# Side-chain requirements of a nanobody interface with an archaeal methionine–tRNA ligase

The target was methionine–tRNA ligase from Candidatus Lokiarchaeota, the enzyme that attaches methionine to its tRNA. The sequence used may represent a single domain.

Target sequence: MNIIMSSFKDFKNLDIRLAKVLECKSNPDSKSLIELKTDIGDNQTRTIVAAIKEWYSAEDLIGEYVLVAFNLPLNSIKSEGTLLAIDAEHSAVLLKPDKKYYDKIKPGMKLA

Starting nanobody: EVQLVESGGGLVQAGGSLRLSCVASGITYEMGEMAWYRQPPGNERDWVATIAFRKTYYADSVKGRFTVSRDNAKNTLYLQMNSLEPEDTATYYCWDFLNKIWGQGTLVTVSS

In silico complex, binder last:
Amino acid sequence: MNIIMSSFKDFKNLDIRLAKVLECKSNPDSKSLIELKTDIGDNQTRTIVAAIKEWYSAEDLIGEYVLVAFNLPLNSIKSEGTLLAIDAEHSAVLLKPDKKYYDKIKPGMKLA
Amino acid sequence: EVQLVESGGGLVQAGGSLRLSCVASGITYEMGEMAWYRQPPGNERDWVATIAFRKTYYADSVKGRFTVSRDNAKNTLYLQMNSLEPEDTATYYCWDFLNKIWGQGTLVTVSS
């Protein structure tokens, strides 16, 4: 088994943060895309476009925390970051913080 | 900026096949959700097929005859059209849901 090693410094250079979903909208003709307006702390917002519509609704997302990478290459100028998800066969499954500890977290906190 | 250029249209007899291509330029990662639409002469633009996150979707009128696919290395979306019928005569357009842009179209004429 070949394991490609990385460093802890490389991991810390990724800009992955909690973002709180404020609004969701989607084009009804799109099969997969949801636009998320997200709170990233410090009175800043970012628009994130993600292919999760088949499995997630606005009711599932508004008010919830998601994990977003802000320094990965983007395939659209309409998206200001990359929503983190598990690449399950034929689907995407979101990564979220443990709800048990929501009183300990806030928008913009960085993954470590 | 993203630009879409369709090609591969032409005149074909009923029962024949064509493969349409849509080349995307200005994409920096992977193509997102893409679709084919068609506009029959004198009619509205109709949805044909969508490809999103490794899943494909088809209008009932083309199921089993048309296949949408893509080659990310070439930034190219394809529409393989088999068992063509005169009712398939239309200008075919590709659509990029992430960037909200149409191509200029390629004409397909299916004769009896």

The site consisted largely of target loops, at N27–S32, E54–W55 and P73–K78, together with strand residues such as L33, V49 and A51 and the stretch from D87 to A92. All structures were modelled, and every verdict on binding came from a predicted score for the interface, not from measurement. Nanobody residues are numbered sequentially along the chain. Each mutant was built on the running best and compared with it.

## The CDR1 edge and CDR2

The single substitution E30I lowered computed binding, and the starting design was retained. In CDR1, E30 had made a backbone hydrogen bond to target N75. Isoleucine could in principle keep such a bond, but the mutant could not be placed with confidence, so the cause remained unclear.

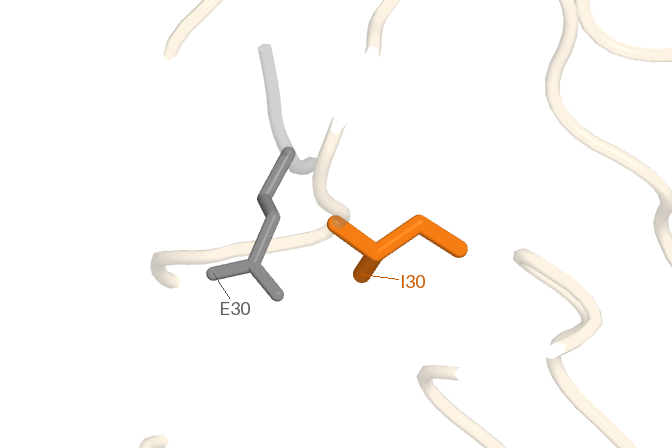
The E30I substitution, with no target residue near enough to draw; in the close-ups, old side chains are gray, new ones orange and target residues blue. Here and below, any dashes link polar atoms that lie close in one sampled model; some don't hold up in repeat predictions, and the text doesn't count them.

With E30I/A52T/F53P/K55R, computed binding went up, and this mutant became the running best. I30 kept the bond to target N75 and also rested against it. In CDR2, A52 had only grazed target S32, whereas T52 lay against target S32 and E54 and hydrogen-bonded to the latter. P53 exchanged the phenylalanine's contacts with target W55 and S91 for one with A51, and R55 lost the lysine's salt bridge to target E54. Binder R54 gained contacts with target S91 and A92. The added polar anchor at position 52 plausibly helped, but no single substitution could be credited.

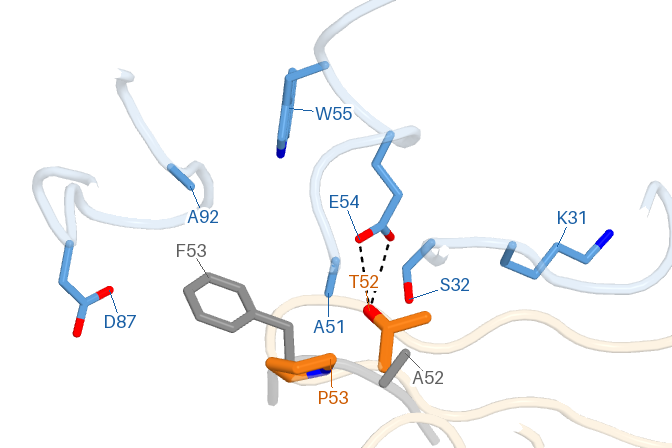
F53P and A52T among target residues including S32, A51, E54 and W55.

I27Q was superior by the score and was carried forward. Neither isoleucine nor glutamine at this CDR1 position touched the target consistently, so the contacts did not explain the gain.

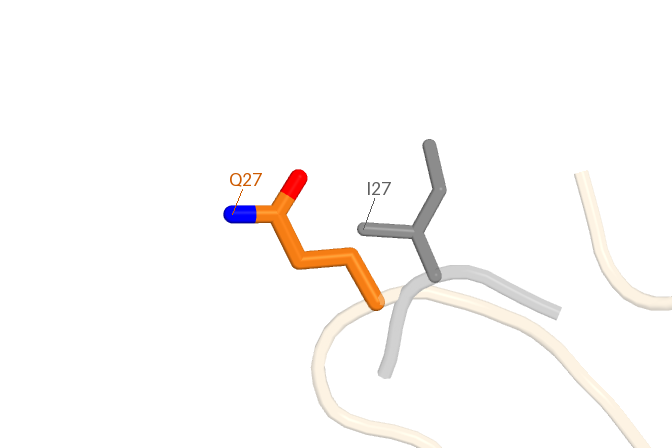
I27Q, with no target residue within drawing distance.

Computed binding fell sharply with T28Y/T52G. In CDR1, Y28 settled against target P73, where threonine had only brushed L74. G52, however, lost the threonine's packing on target S32 and E54 and its hydrogen bond to E54. Binder R55 and Y57 also stopped packing against target E54, although R55 formed a salt bridge with it. Removing the side chain at position 52 probably loosened this cluster, but the tyrosine may have shared the blame.

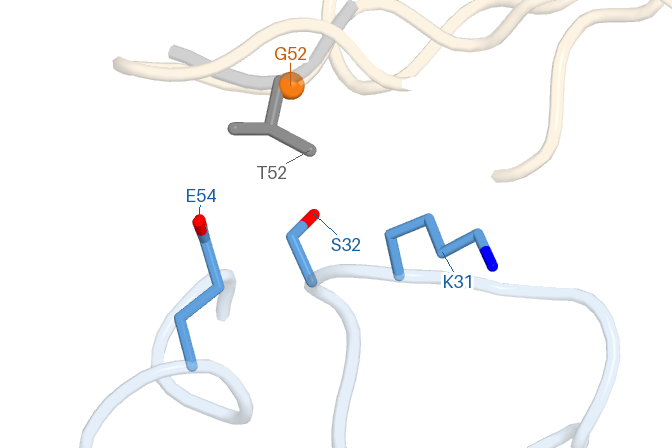
T52G beside target K31, S32 and E54.

## Around the target's D29–S32 loop

E33Y/R55W was far inferior by the score. Binder E33, in CDR1, had hydrogen-bonded to target S30 and S32 and to the backbone of K31 and S32, while R55 had leaned on target E54. The mutant yielded no reliable arrangement of the complex. A carboxylate can accept several hydrogen bonds from a loop at once, which tyrosine is unlikely to reproduce, although the bulky W55 in the binder could also have interfered.

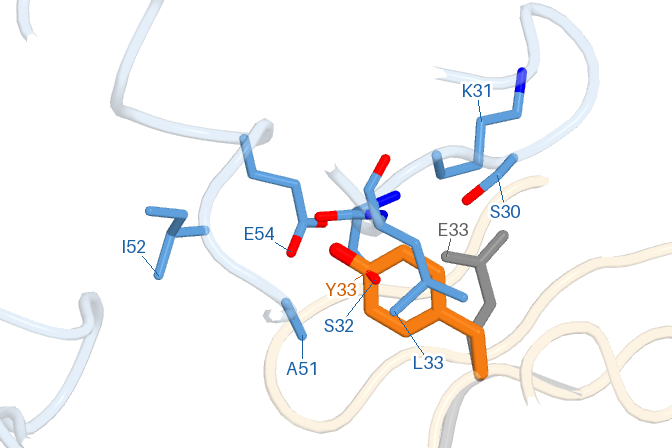
E33Y, overlaid on the earlier design's pose, near target S30, K31, S32 and L33.

A large drop in computed binding followed Y29F/F97G. Binder position 29 had no stable contact with either ring. In CDR3, F97 had covered target D29 and S30, whereas glycine only skimmed N75. The nanobody shifted, separating its W47 and T50 from target K31 and ending the packing of its E33 on S30. This suggested that the ring at position 97 helped to seat the binder on the loop.

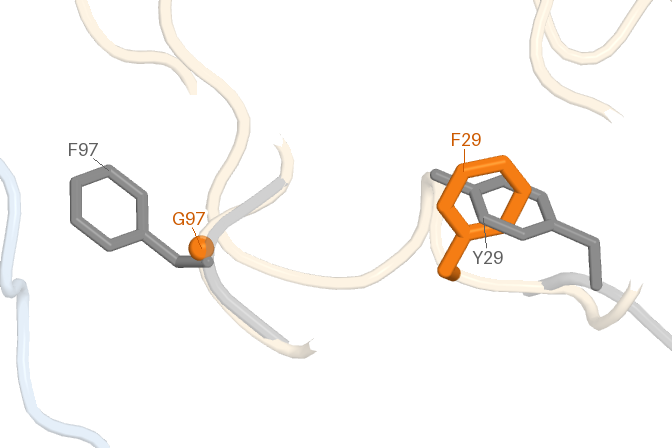
F97G and Y29F, with the old binder laid onto the new pose and no target residue close enough to show.

## The charged contacts of CDR2 and CDR3

R54L alone brought computed binding down. The CDR2 arginine had lain along target W55, H90 and S91, formed a salt bridge with D87 and hydrogen-bonded to the backbone of A88 and S91. Leucine touched target E54, W55 and H90 but made none of these polar bonds, and binder P53 and R55 lost their packing as well. Hydrophobic contact was apparently a poor replacement for a positive group at this acidic spot.

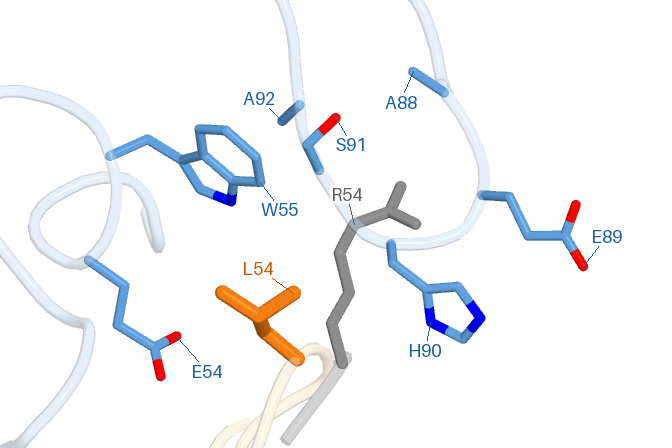
R54L with target E54, W55, A88, H90 and S91.

R54K/K100E raised computed binding and became the running best. K54 preserved the arginine's packing, the salt bridge to target D87 and the bond to A88, giving up only the bond to S91. In CDR3, K100 had sat near the like charge of target K78; E100 formed a salt bridge with that lysine and rested on I77. Binder L98 gained contact with target N75 and a hydrogen bond between its backbone and that of I77. Turning repulsion into attraction was the likeliest explanation, although the two substitutions were not tested separately.

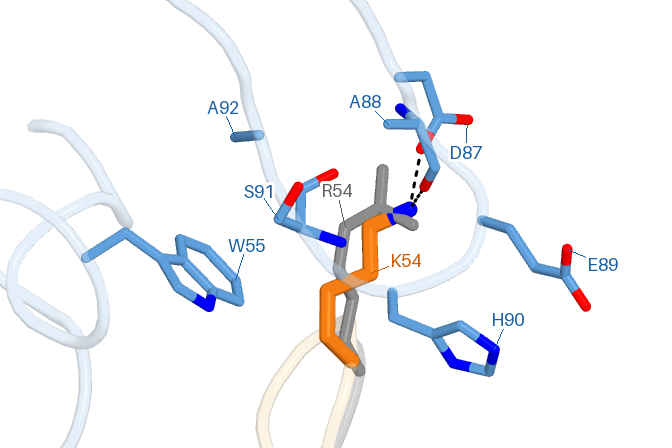
R54K with target W55, D87, A88, H90 and S91.

## The residues flanking target S30 and K31

For E33D/Y57T, computed binding went down steeply, and no dependable pose emerged. Aspartate kept the charge of binder E33 but, being one carbon shorter, may have failed to reach the S30–S32 segment of the target. Threonine removed the CDR2 ring that had lain against target K31 and E54 and hydrogen-bonded to E54. Either change could have accounted for the result.

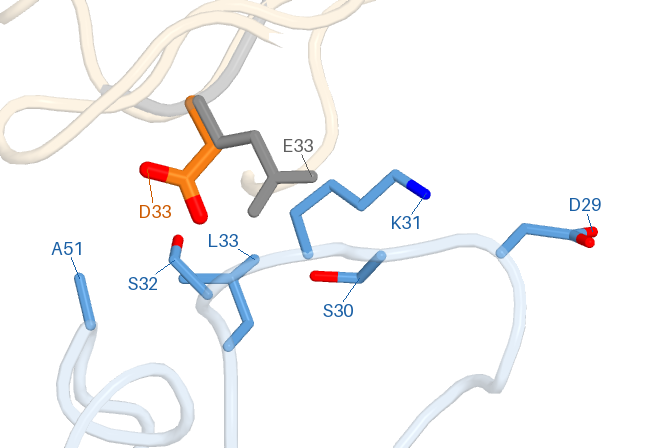
E33D, superimposed on the earlier design's pose, beside target S30, K31 and S32.

By the score, F97T was inferior to the running best. Threonine still touched target S30 and met L33, but it lost the phenylalanine's contact with D29. Binder L98 gained target V49 while losing its backbone bond to I77, and E100 no longer packed against I77. The smaller side chain therefore seemed to alter how the rest of CDR3 sat.

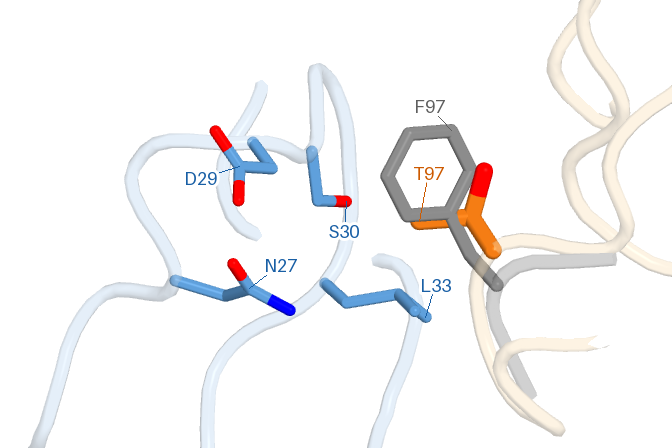
F97T near target N27, D29, S30 and L33.

T28L/T50W/Y57F/F97S reduced computed binding greatly. L28 lost the threonine's faint contact with target P73. In CDR2, W50 and F57 both still touched target K31, but F57 lacked the hydroxyl and lost its hold on E54. S97 left target D29 and S30 and scarcely reached L33. The binder moved, making new contacts with target W55, T82 and A92 but losing, among others, the salt bridge from its K54 to D87. The contribution of each substitution could not be separated.

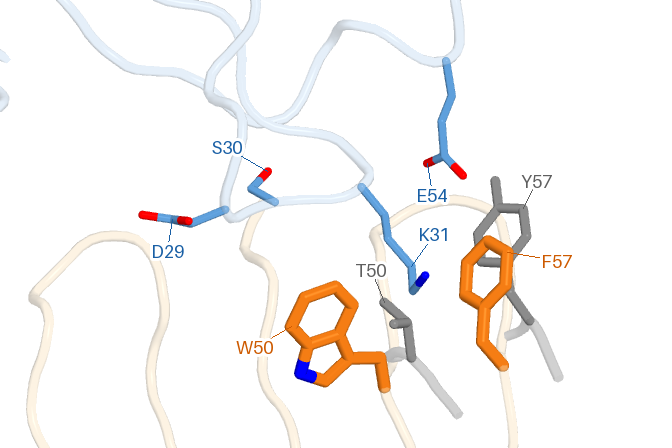
Y57F and T50W with target D29, S30, K31 and E54.

I30N/T50L/Y57L/F97Y proved far inferior by the score, with no trustworthy placement on the target. I30 had been only loosely in touch with target N75, but the other three positions had surrounded the D29–K31 segment. Leucine at position 57 could not hydrogen-bond to target E54 through its side chain. With so many changes, the mutant said little about tyrosine at position 97 itself.

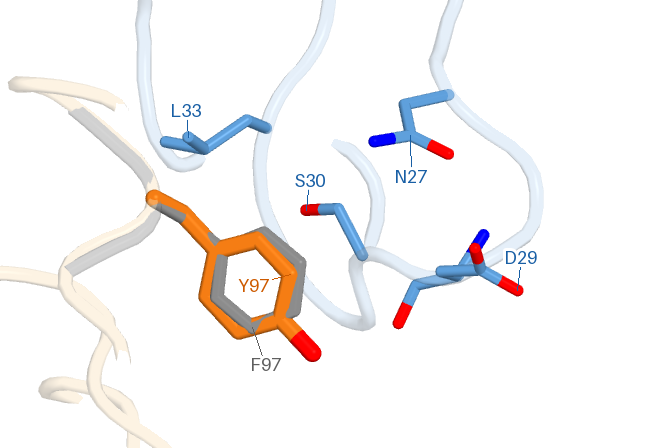
F97Y, laid over the earlier design's pose, near target N27, D29, S30 and L33.

Computed binding dropped heavily with E33S/F97W, and the position of the nanobody was left uncertain. Serine probably lacked the reach and charge needed for the glutamate's bonds to target S30–S32, while tryptophan may have crowded the space that F97 had filled over D29 and S30. Every mutant that replaced binder E33 thus lost a defined pose, although each also carried a second substitution.

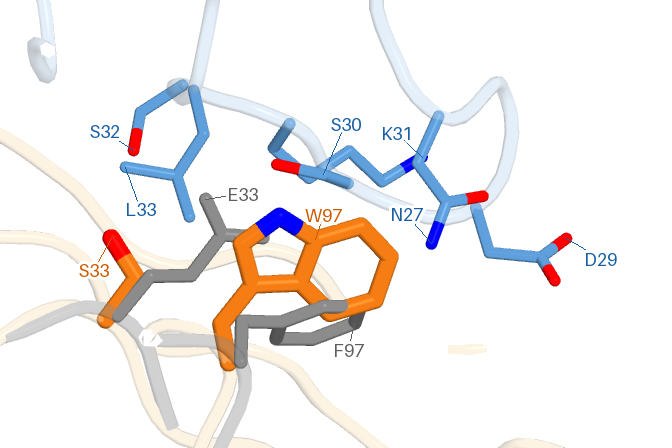
F97W and E33S, mapped onto the earlier design's pose, with target D29, S30, K31, S32 and L33.

## The CDR3 tip and the CDR2 contacts

L98Y sent computed binding down. The CDR3 leucine had nestled against target L33, N75 and S76, with its backbone bonded to that of I77. Tyrosine retained only the L33 contact, suggesting that a long, flat ring fitted this space poorly.

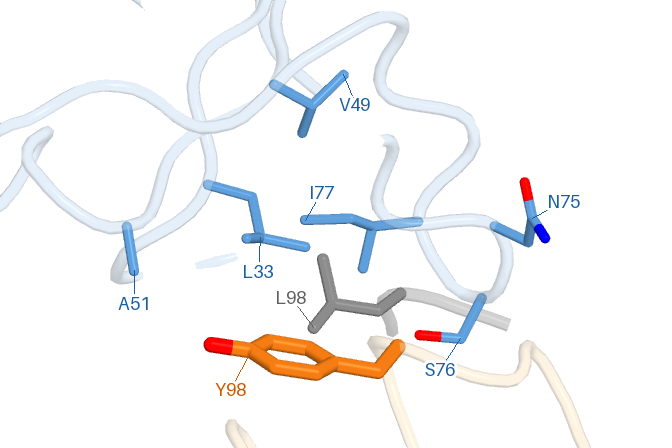
L98Y among target L33, V49, N75, S76 and I77.

The conservative pair K54R/L98I was inferior by the score. R54 kept the salt bridge to target D87 and regained the bond to S91, though it lost contact with H90. I98 touched target L33 and S76 but lost N75 and the backbone bond to I77, from which binder E100 also withdrew. Branching close to the backbone may have disturbed CDR3, but an effect of the arginine could not be excluded.

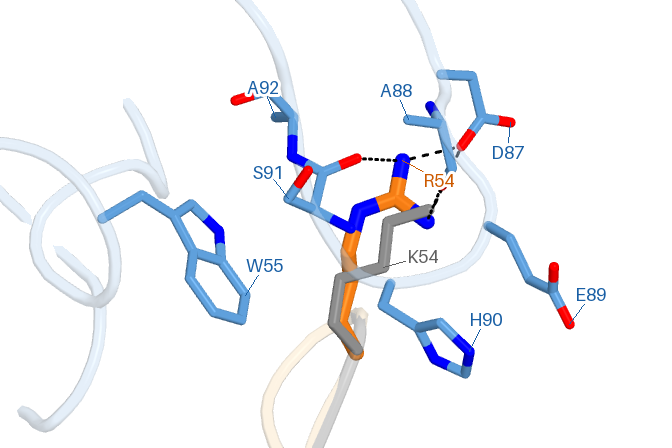
K54R beside target W55, D87, A88, H90 and S91.

With Q27I/I30F/T52A/R55K, computed binding declined. Binder position 27 remained clear of the target, and F30 lost the isoleucine's slight contact with N75. A52 only grazed target K31, S32 and E54, without the threonine's hydrogen bond. Binder K55 and K54 made backbone bonds to target E54, and P53 gained target S32 and W55, but K54 lost its links to D87, A88 and S91. The result was consistent with a role for T52, although reversing the earlier favorable I27Q may also have mattered.

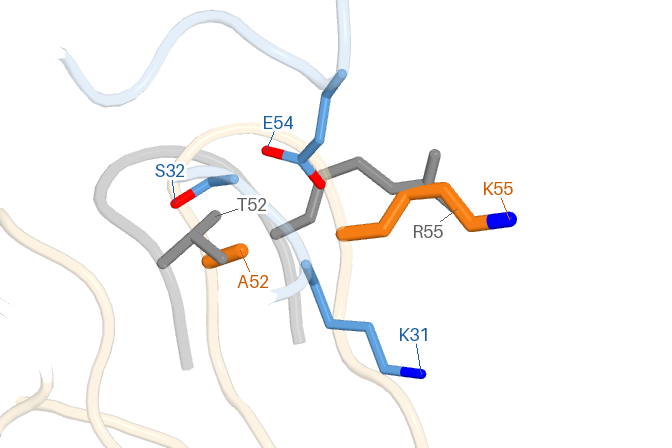
T52A and R55K with target K31, S32 and E54.

## What the target favored

The best design overall carried I27Q/E30I/A52T/F53P/R54K/K55R/K100E. It was far superior to the starting nanobody by the score, and its interface was predicted with confidence.

Final sequence: EVQLVESGGGLVQAGGSLRLSCVASGQTYIMGEMAWYRQPPGNERDWVATITPKRTYYADSVKGRFTVSRDNAKNTLYLQMNSLEPEDTATYYCWDFLNEIWGQGTLVTVSS

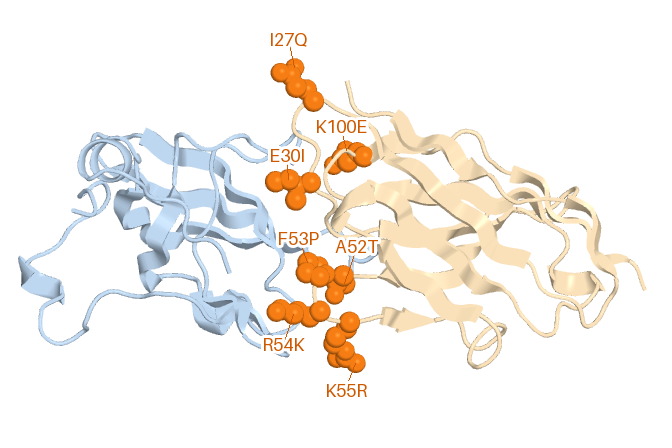
The whole final complex, with the target in pale blue, the binder in pale orange and side chains that differ from the start as orange spheres.

The predictions favored a close hold on the target's D29–S32 loop, with glutamate at binder position 33 supplying hydrogen bonds, phenylalanine at 97 covering D29 and S30, and W47, T50 and Y57 lying against K31. Target E54 was best served by the hydroxyl-bearing T52 and Y57, with binder P53 resting nearby on target A51. Opposite charges suited two further spots: a long basic side chain at binder position 54 for target D87, and glutamate at 100 for target K78. Leucine at binder position 98 fitted against target L33, N75 and S76 while allowing the backbone bond to I77. Glutamine at binder position 27 was preferred for reasons the contacts did not reveal.

The single substitutions argued against leucine at position 54, threonine at 97 and tyrosine at 98. On the less direct evidence of combined substitutions, the predictions also disfavored replacing E33 or Y57, shrinking T52, and keeping a positive charge opposite target K78.